The binder covered a patch of β-strands and connecting loops on a PepSY domain-containing protein from the Terrabacteria group, a surface that mixed aromatic side chains, polar groups and exposed backbone. All structures and binding outcomes described here were computed, and none was measured.

Target sequence, possibly one domain of the protein: MEAKLGIIPVQEALAKYSALYPKDQLTKLQIEHEGPFLKYEMVGNDGQERHIYEFNAATEEVLKERSRPMKPKQKEPSRLARRALNTTNLLPLSEITEIALKQVPVDNPYQWELDRKKERTVWKVEIADQRGGAFYEVKVDAQDGTVVEYKVK

Starting binder, 89 residues: MEEKAKEIIEVQLKFLEKNAKDIKLIEEEGKLIFYFKSEFKGKEKKVERIIYLTPNTVSLEQYFIDEKGKKKFEFANLAPFEEFVEVYQ

Initially, the binder's fifth strand ran past target H33, L38, N108, Y110 and F135. Its third and fourth strands met the target loop at G35 and P36, while its two helices reached the loop around R131. Each variant was made from, and compared with, the incumbent, the best design up to that point.

## Variant 1: Y52S, F75Q

With Y52S and F75Q, the binder was predicted to bind much more weakly. Y52, in the third strand, had rested on target G35 and P36, and F75, in the fifth, had lain against Y110, A128, R131, G132 and F135. No reliable complex emerged. Exchanging both rings for polar groups probably sacrificed buried nonpolar surface.

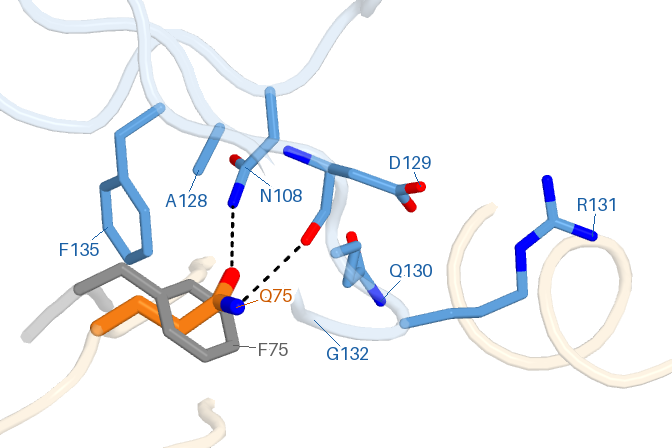
F75Q near target A128, R131 and F135, with the old side chain gray, the new one orange and target residues blue. The close-ups each come from a single predicted structure, whose polar contacts are dashed; some don't hold up in repeat predictions, and the text doesn't count them.

## Variant 2: E61S, F75L, N77H

Predicted binding was also far weaker with E61S, F75L and N77H. Fourth-strand E61 had hydrogen-bonded to the backbone of target G35, and fifth-strand N77 had touched N108. Leucine kept position 75 nonpolar but lacked the broad face of a ring. The variant could not be placed with confidence, and no single replacement could be blamed.

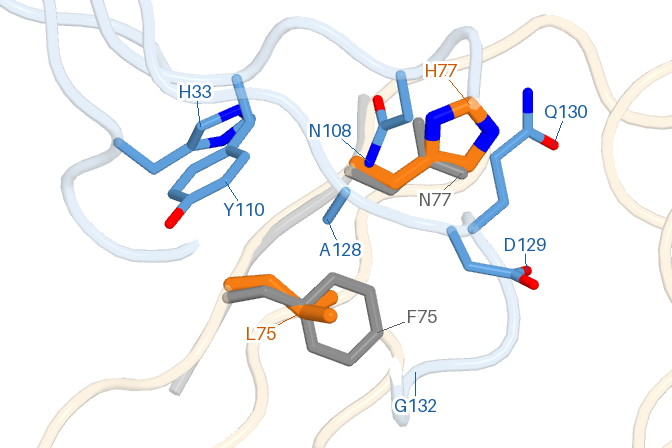
F75L and N77H near target N108, Y110 and A128.

## Variant 3: L60F, N77Q, V87F

The combination of L60F, N77Q and V87F was predicted to bind much more weakly. Fourth-strand L60 had only grazed target H33, N77 had met N108, and V87, in the second helix, had rested against Q130 and R131. All three side chains grew, so crowding was plausible, but there was no dependable model in which to check.

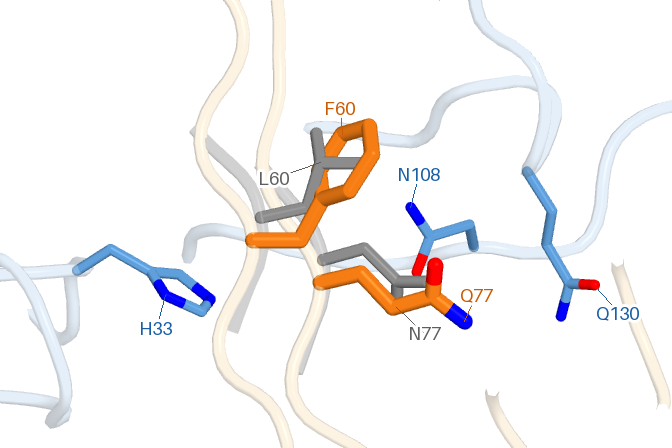
N77Q and L60F with target H33, N108 and Q130.

## Variant 4: R49M, N77E, Y88S

R49M, N77E and Y88S together gave far weaker predicted binding. Third-strand R49 had hydrogen-bonded to the backbone of target R131, which methionine's side chain cannot do, and serine removed the second-helix ring that had leaned on R131. Glutamate also brought a charge toward target N108. The binding mode became uncertain, possibly because the hold on the R131 loop had loosened.

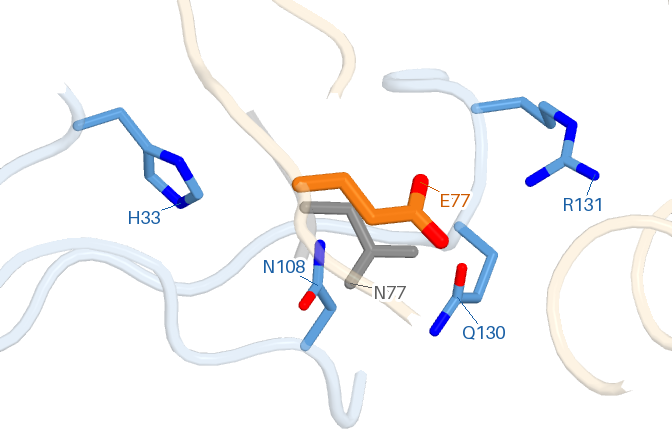
N77E among target H33, N108, Q130 and R131.

## Variant 5: Y52T, T54L, A76G

The variant carrying Y52T, T54L and A76G was predicted to bind more tightly and became the incumbent. T52 kept contact with target P36 but not G35, and third-strand L54, like the threonine before it, merely brushed P36. G76 preserved its backbone hydrogen bond to target N108 while giving up alanine's contacts with H33 and Y110.

Binder F73 now reached target H33, and F75 reached Q130. Binder S59 traded hydrogen bonds to H33 and the G35 backbone for one to the P36 backbone, and E61 lost its bond to G35. Removing a methyl group may have let the fifth strand settle differently, although the three replacements shared the credit.

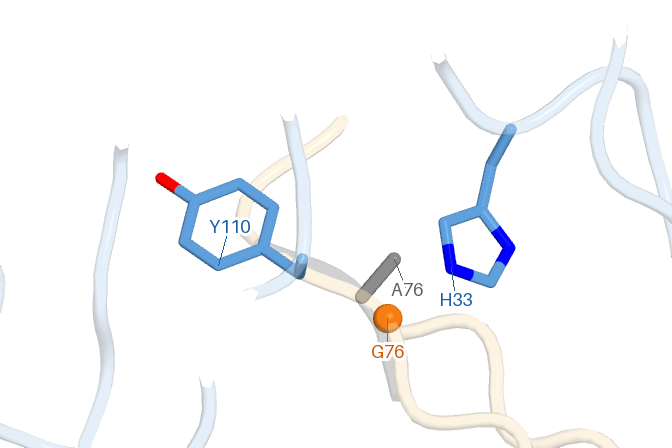
A76G beside target H33 and Y110.

## Variant 6: E83D

E83D left predicted binding essentially unchanged and was not retained. In the second helix, E83 had been only marginally in touch with target K4, and the shorter aspartate made no persistent contact. Little seemed to depend on this peripheral side chain.

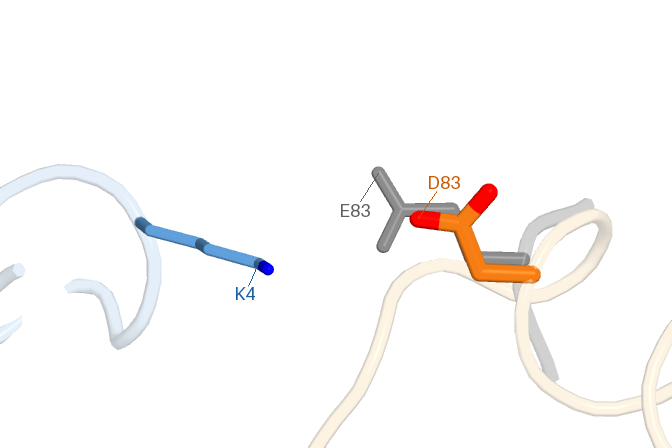
E83D with target K4.

## Variant 7: E61F, E74I

A binder with E61F and E74I was predicted to bind much more weakly. F61 kept contact with target G35 and added P36, while fifth-strand I74 touched F135 as glutamate had. Binder K41, in a loop, gained a hydrogen bond to the backbone of target K153. These contacts did not explain the decline.

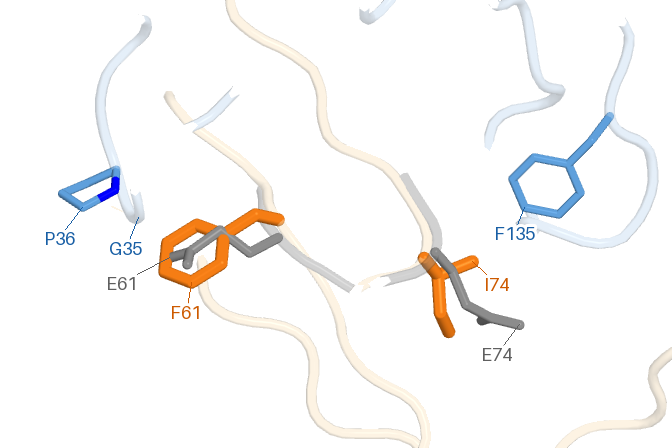
E61F and E74I with target G35, P36 and F135.

## Variant 8: F40Y, E74Y, Y88F

Weaker binding was predicted for F40Y, E74Y and Y88F. Second-strand Y40 pressed against target G133 and F135, which phenylalanine had only skimmed, and both Y40 and binder K41 hydrogen-bonded to the K153 backbone. Y74 stayed against F135 and bonded to the G133 backbone. F88 still touched target R131 but lacked the hydrogen bond that Y88 made to the Q130 backbone in the incumbent. That loss was a doubtful explanation beside so many gains.

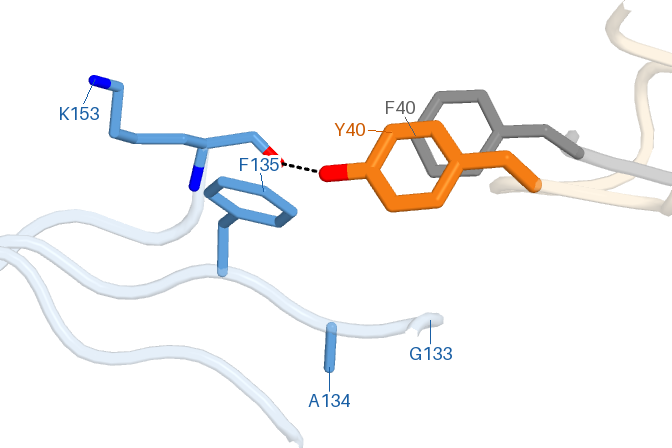
F40Y near target G133, F135 and K153.

## Variant 9: F73M

On its own, F73M was predicted to weaken binding. The fifth-strand phenylalanine had bridged target H33 and Y110, whereas methionine reached only H33. A rigid, flat ring appeared to suit these two aromatic neighbors better than a flexible chain did.

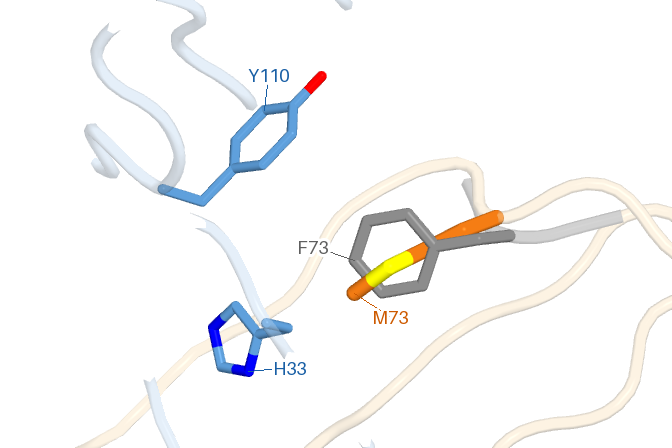
F73M with target H33 and Y110.

## Variant 10: F75K, E83Y

Combining F75K with E83Y gave much weaker predicted binding. No convincing arrangement of the two proteins was found. F75 had been surrounded by target Y110, A128, Q130, G132 and F135, while E83 had hardly met K4. Putting a charge into the largely nonpolar site at position 75 was the likelier cause.

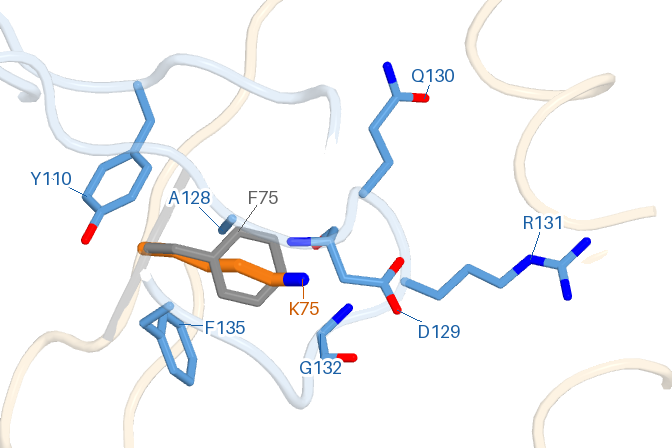
F75K, with the variant overlaid on the earlier design's pose, among target Y110, A128 and F135.

## Variant 11: E61L, E83Q

With E61L and E83Q, the binder was predicted to bind about as tightly as the incumbent, which stayed in place. L61 added target H33 to the contact with G35, Q83 had no lasting partner, and binder S59 lost its hydrogen bond to the P36 backbone. Gain and loss may have offset each other.

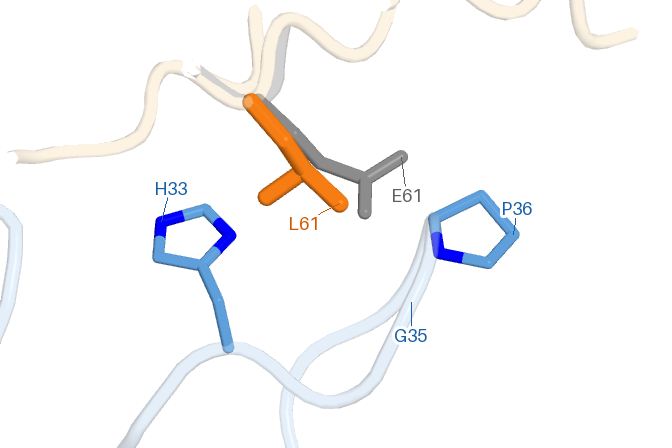
E61L beside target H33, G35 and P36.

## Variant 12: L78E

The single replacement L78E was predicted to make binding far weaker. L78, in the fifth strand, had lain against target L38, and with glutamate the complex could not be modelled reliably. A carboxylate is costly to strip of water, and a leucine neighbor would have offered nothing in return.

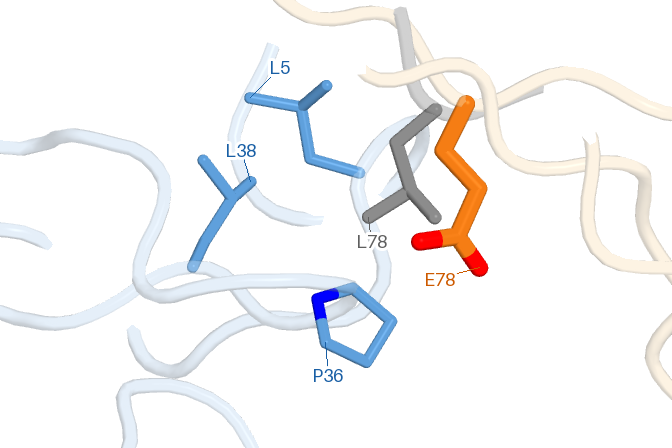
L78E near target L5, P36 and L38.

## Variant 13: E61M, F75W, L78V

E61M, F75W and L78V yielded a variant predicted to bind more weakly. M61 still touched target G35, V78 met L5 as well as L38, and binder P80 reached K4. W75 kept most of phenylalanine's partners but exchanged G132 for N108. Binder R49 lost its hydrogen bond to target R131, and Y88 lost contact with it too. The larger ring may have displaced that loop, though its effect was not isolated.

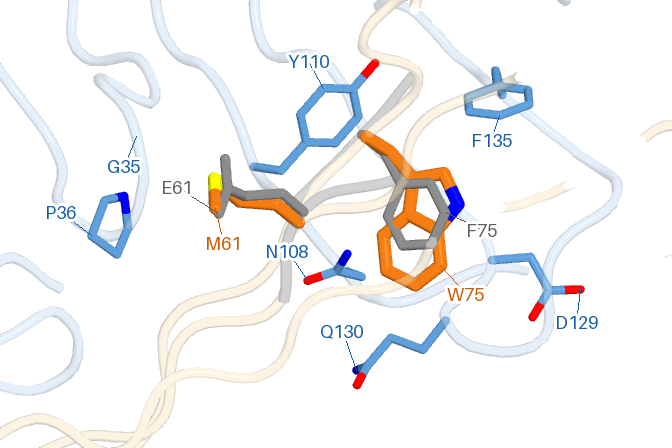
F75W and E61M with target G35, P36, N108, Y110 and F135.

## Variant 14: N77V

The N77V variant was predicted to bind much more tightly and took over as the incumbent. Asparagine had touched and hydrogen-bonded to target N108, whereas valine rested against Q130. Binder V87 traded a backbone hydrogen bond to target R131 for close packing, and Y88 lost its bond to Q130.

The gain thus came despite lost hydrogen bonds. Valine favors β-strands and is easily buried, so it may have steadied the fifth strand while fitting against Q130. Histidine, glutamine and glutamate, tried earlier alongside other replacements, were all larger and more polar.

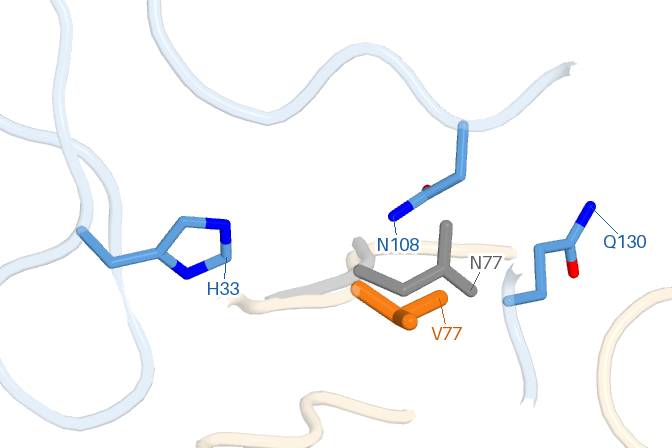
N77V with target H33, N108 and Q130.

## Variant 15: F75I, V87L

Predicted binding weakened with F75I and V87L. I75 kept target G132 and F135 but lost Y110, A128 and Q130. L87 made a backbone hydrogen bond to Q130 in place of valine's packing against Q130 and R131. Binder F40 and Q62 gained contacts along this target loop, while R49, V77 and Y88 lost theirs. Isoleucine apparently could not span the site, although V87L may also have contributed.

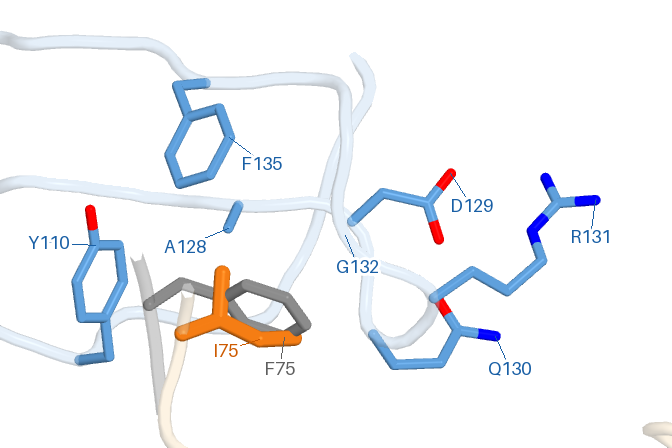
F75I near target Y110, A128, G132 and F135.

## Variant 16: T52Y, E74N

Tighter binding was predicted for T52Y with E74N, and this variant became the incumbent. The restored tyrosine covered target G35 as well as P36. N74 stayed against F135 and added a backbone hydrogen bond to Y110. Binder L54 now rested on P36, while S59 and K41 bonded to the backbones of target G35 and K153, respectively. Fuller coverage of the loop and better strand alignment were both plausible contributors.

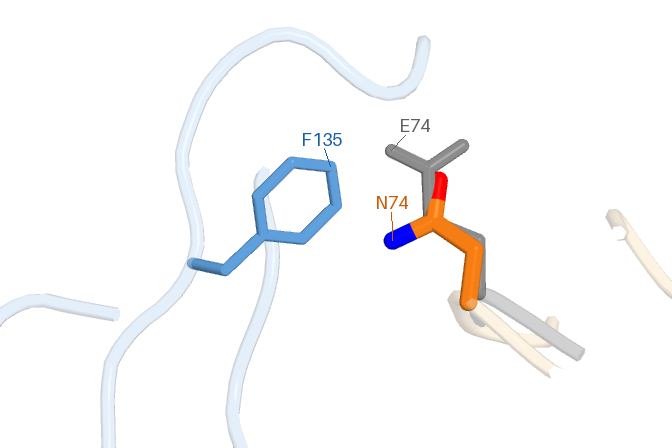
E74N beside target F135.

## Variant 17: S59L

With S59L, the binder was predicted to bind more weakly. Fourth-strand serine had hydrogen-bonded to the backbone of target G35 and P36. Leucine touched H33, P36 and F37 but could not make those bonds, and binder L54 lost contact with P36. A small hydroxyl-bearing residue seemed to fit this exposed backbone better than a bulky hydrocarbon.

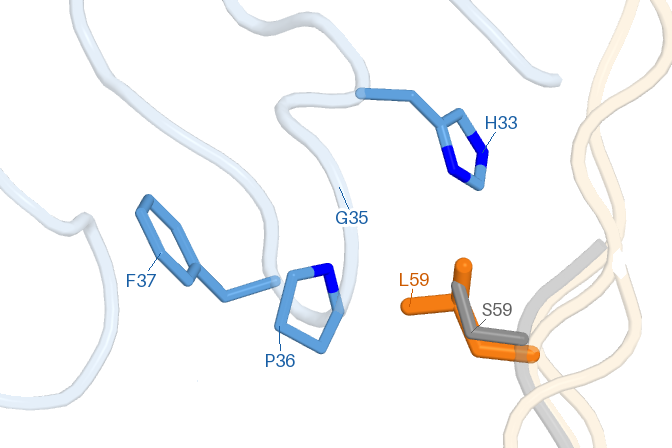
S59L with target H33, G35, P36 and F37.

## Variant 18: K41Q

K41Q made no appreciable difference to predicted binding, and the incumbent stood. Glutamine hydrogen-bonded to the backbone of target K153 just as lysine had, suggesting that this loop position did not need a positive charge.

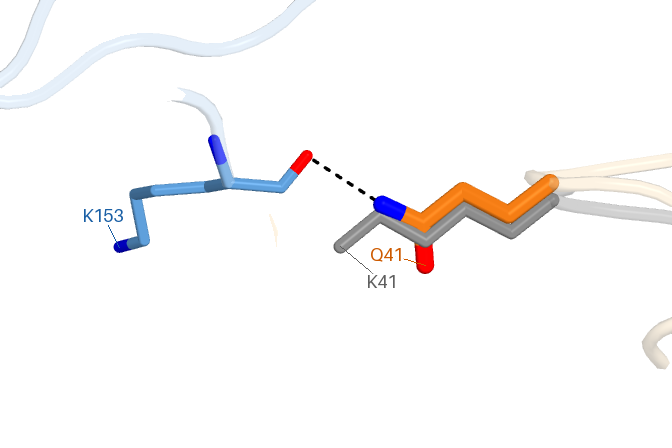
K41Q beside target K153.

## The final design and the target's preferences

Variant 16 was the best design overall, predicted to bind much more tightly than the starting binder, with a confidently modelled interface. It carried T54L, E74N, A76G and N77V, and position 52 had returned to tyrosine.

Final sequence: MEEKAKEIIEVQLKFLEKNAKDIKLIEEEGKLIFYFKSEFKGKEKKVERIIYLLPNTVSLEQYFIDEKGKKKFNFGVLAPFEEFVEVYQ

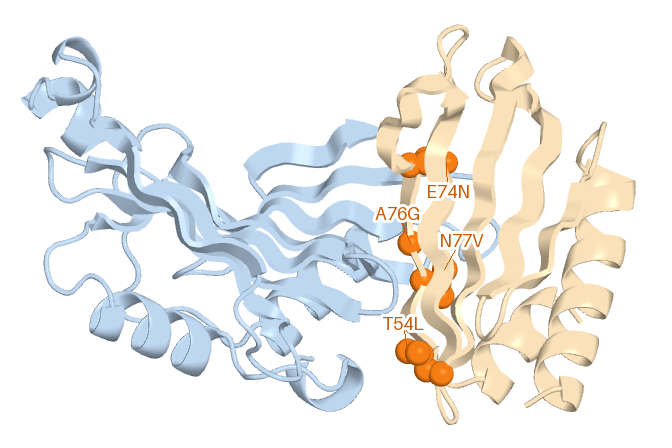
The final complex, with the target pale blue, the binder pale orange and side chains differing from the start as orange spheres.

The predictions favored an interface built around the binder's fifth strand: an aromatic ring at 73 between target H33 and Y110, compact valine at 77 against Q130, and a nonpolar residue at 78 against L38. Phenylalanine at 75 lay between Y110, A128 and F135, and every variant lacking it was predicted to bind more weakly, though each had other replacements too. N74 and G76, both introduced in combinations, provided backbone hydrogen bonds to target Y110 and N108.

At the target's G35–P36 loop, the predictions favored a small hydrogen-bonding serine at binder position 59, with Y52 and L54 alongside. Binder R49, V87 and Y88 held the R131 loop, although none was tested alone, and positions 41 and 83 tolerated conservative replacements. The choices to avoid were a negative charge at 78, a bulky nonpolar residue at 59, and loss of the ring at 73 or, probably, 75. Extra contacts alone were no guarantee of tighter predicted binding.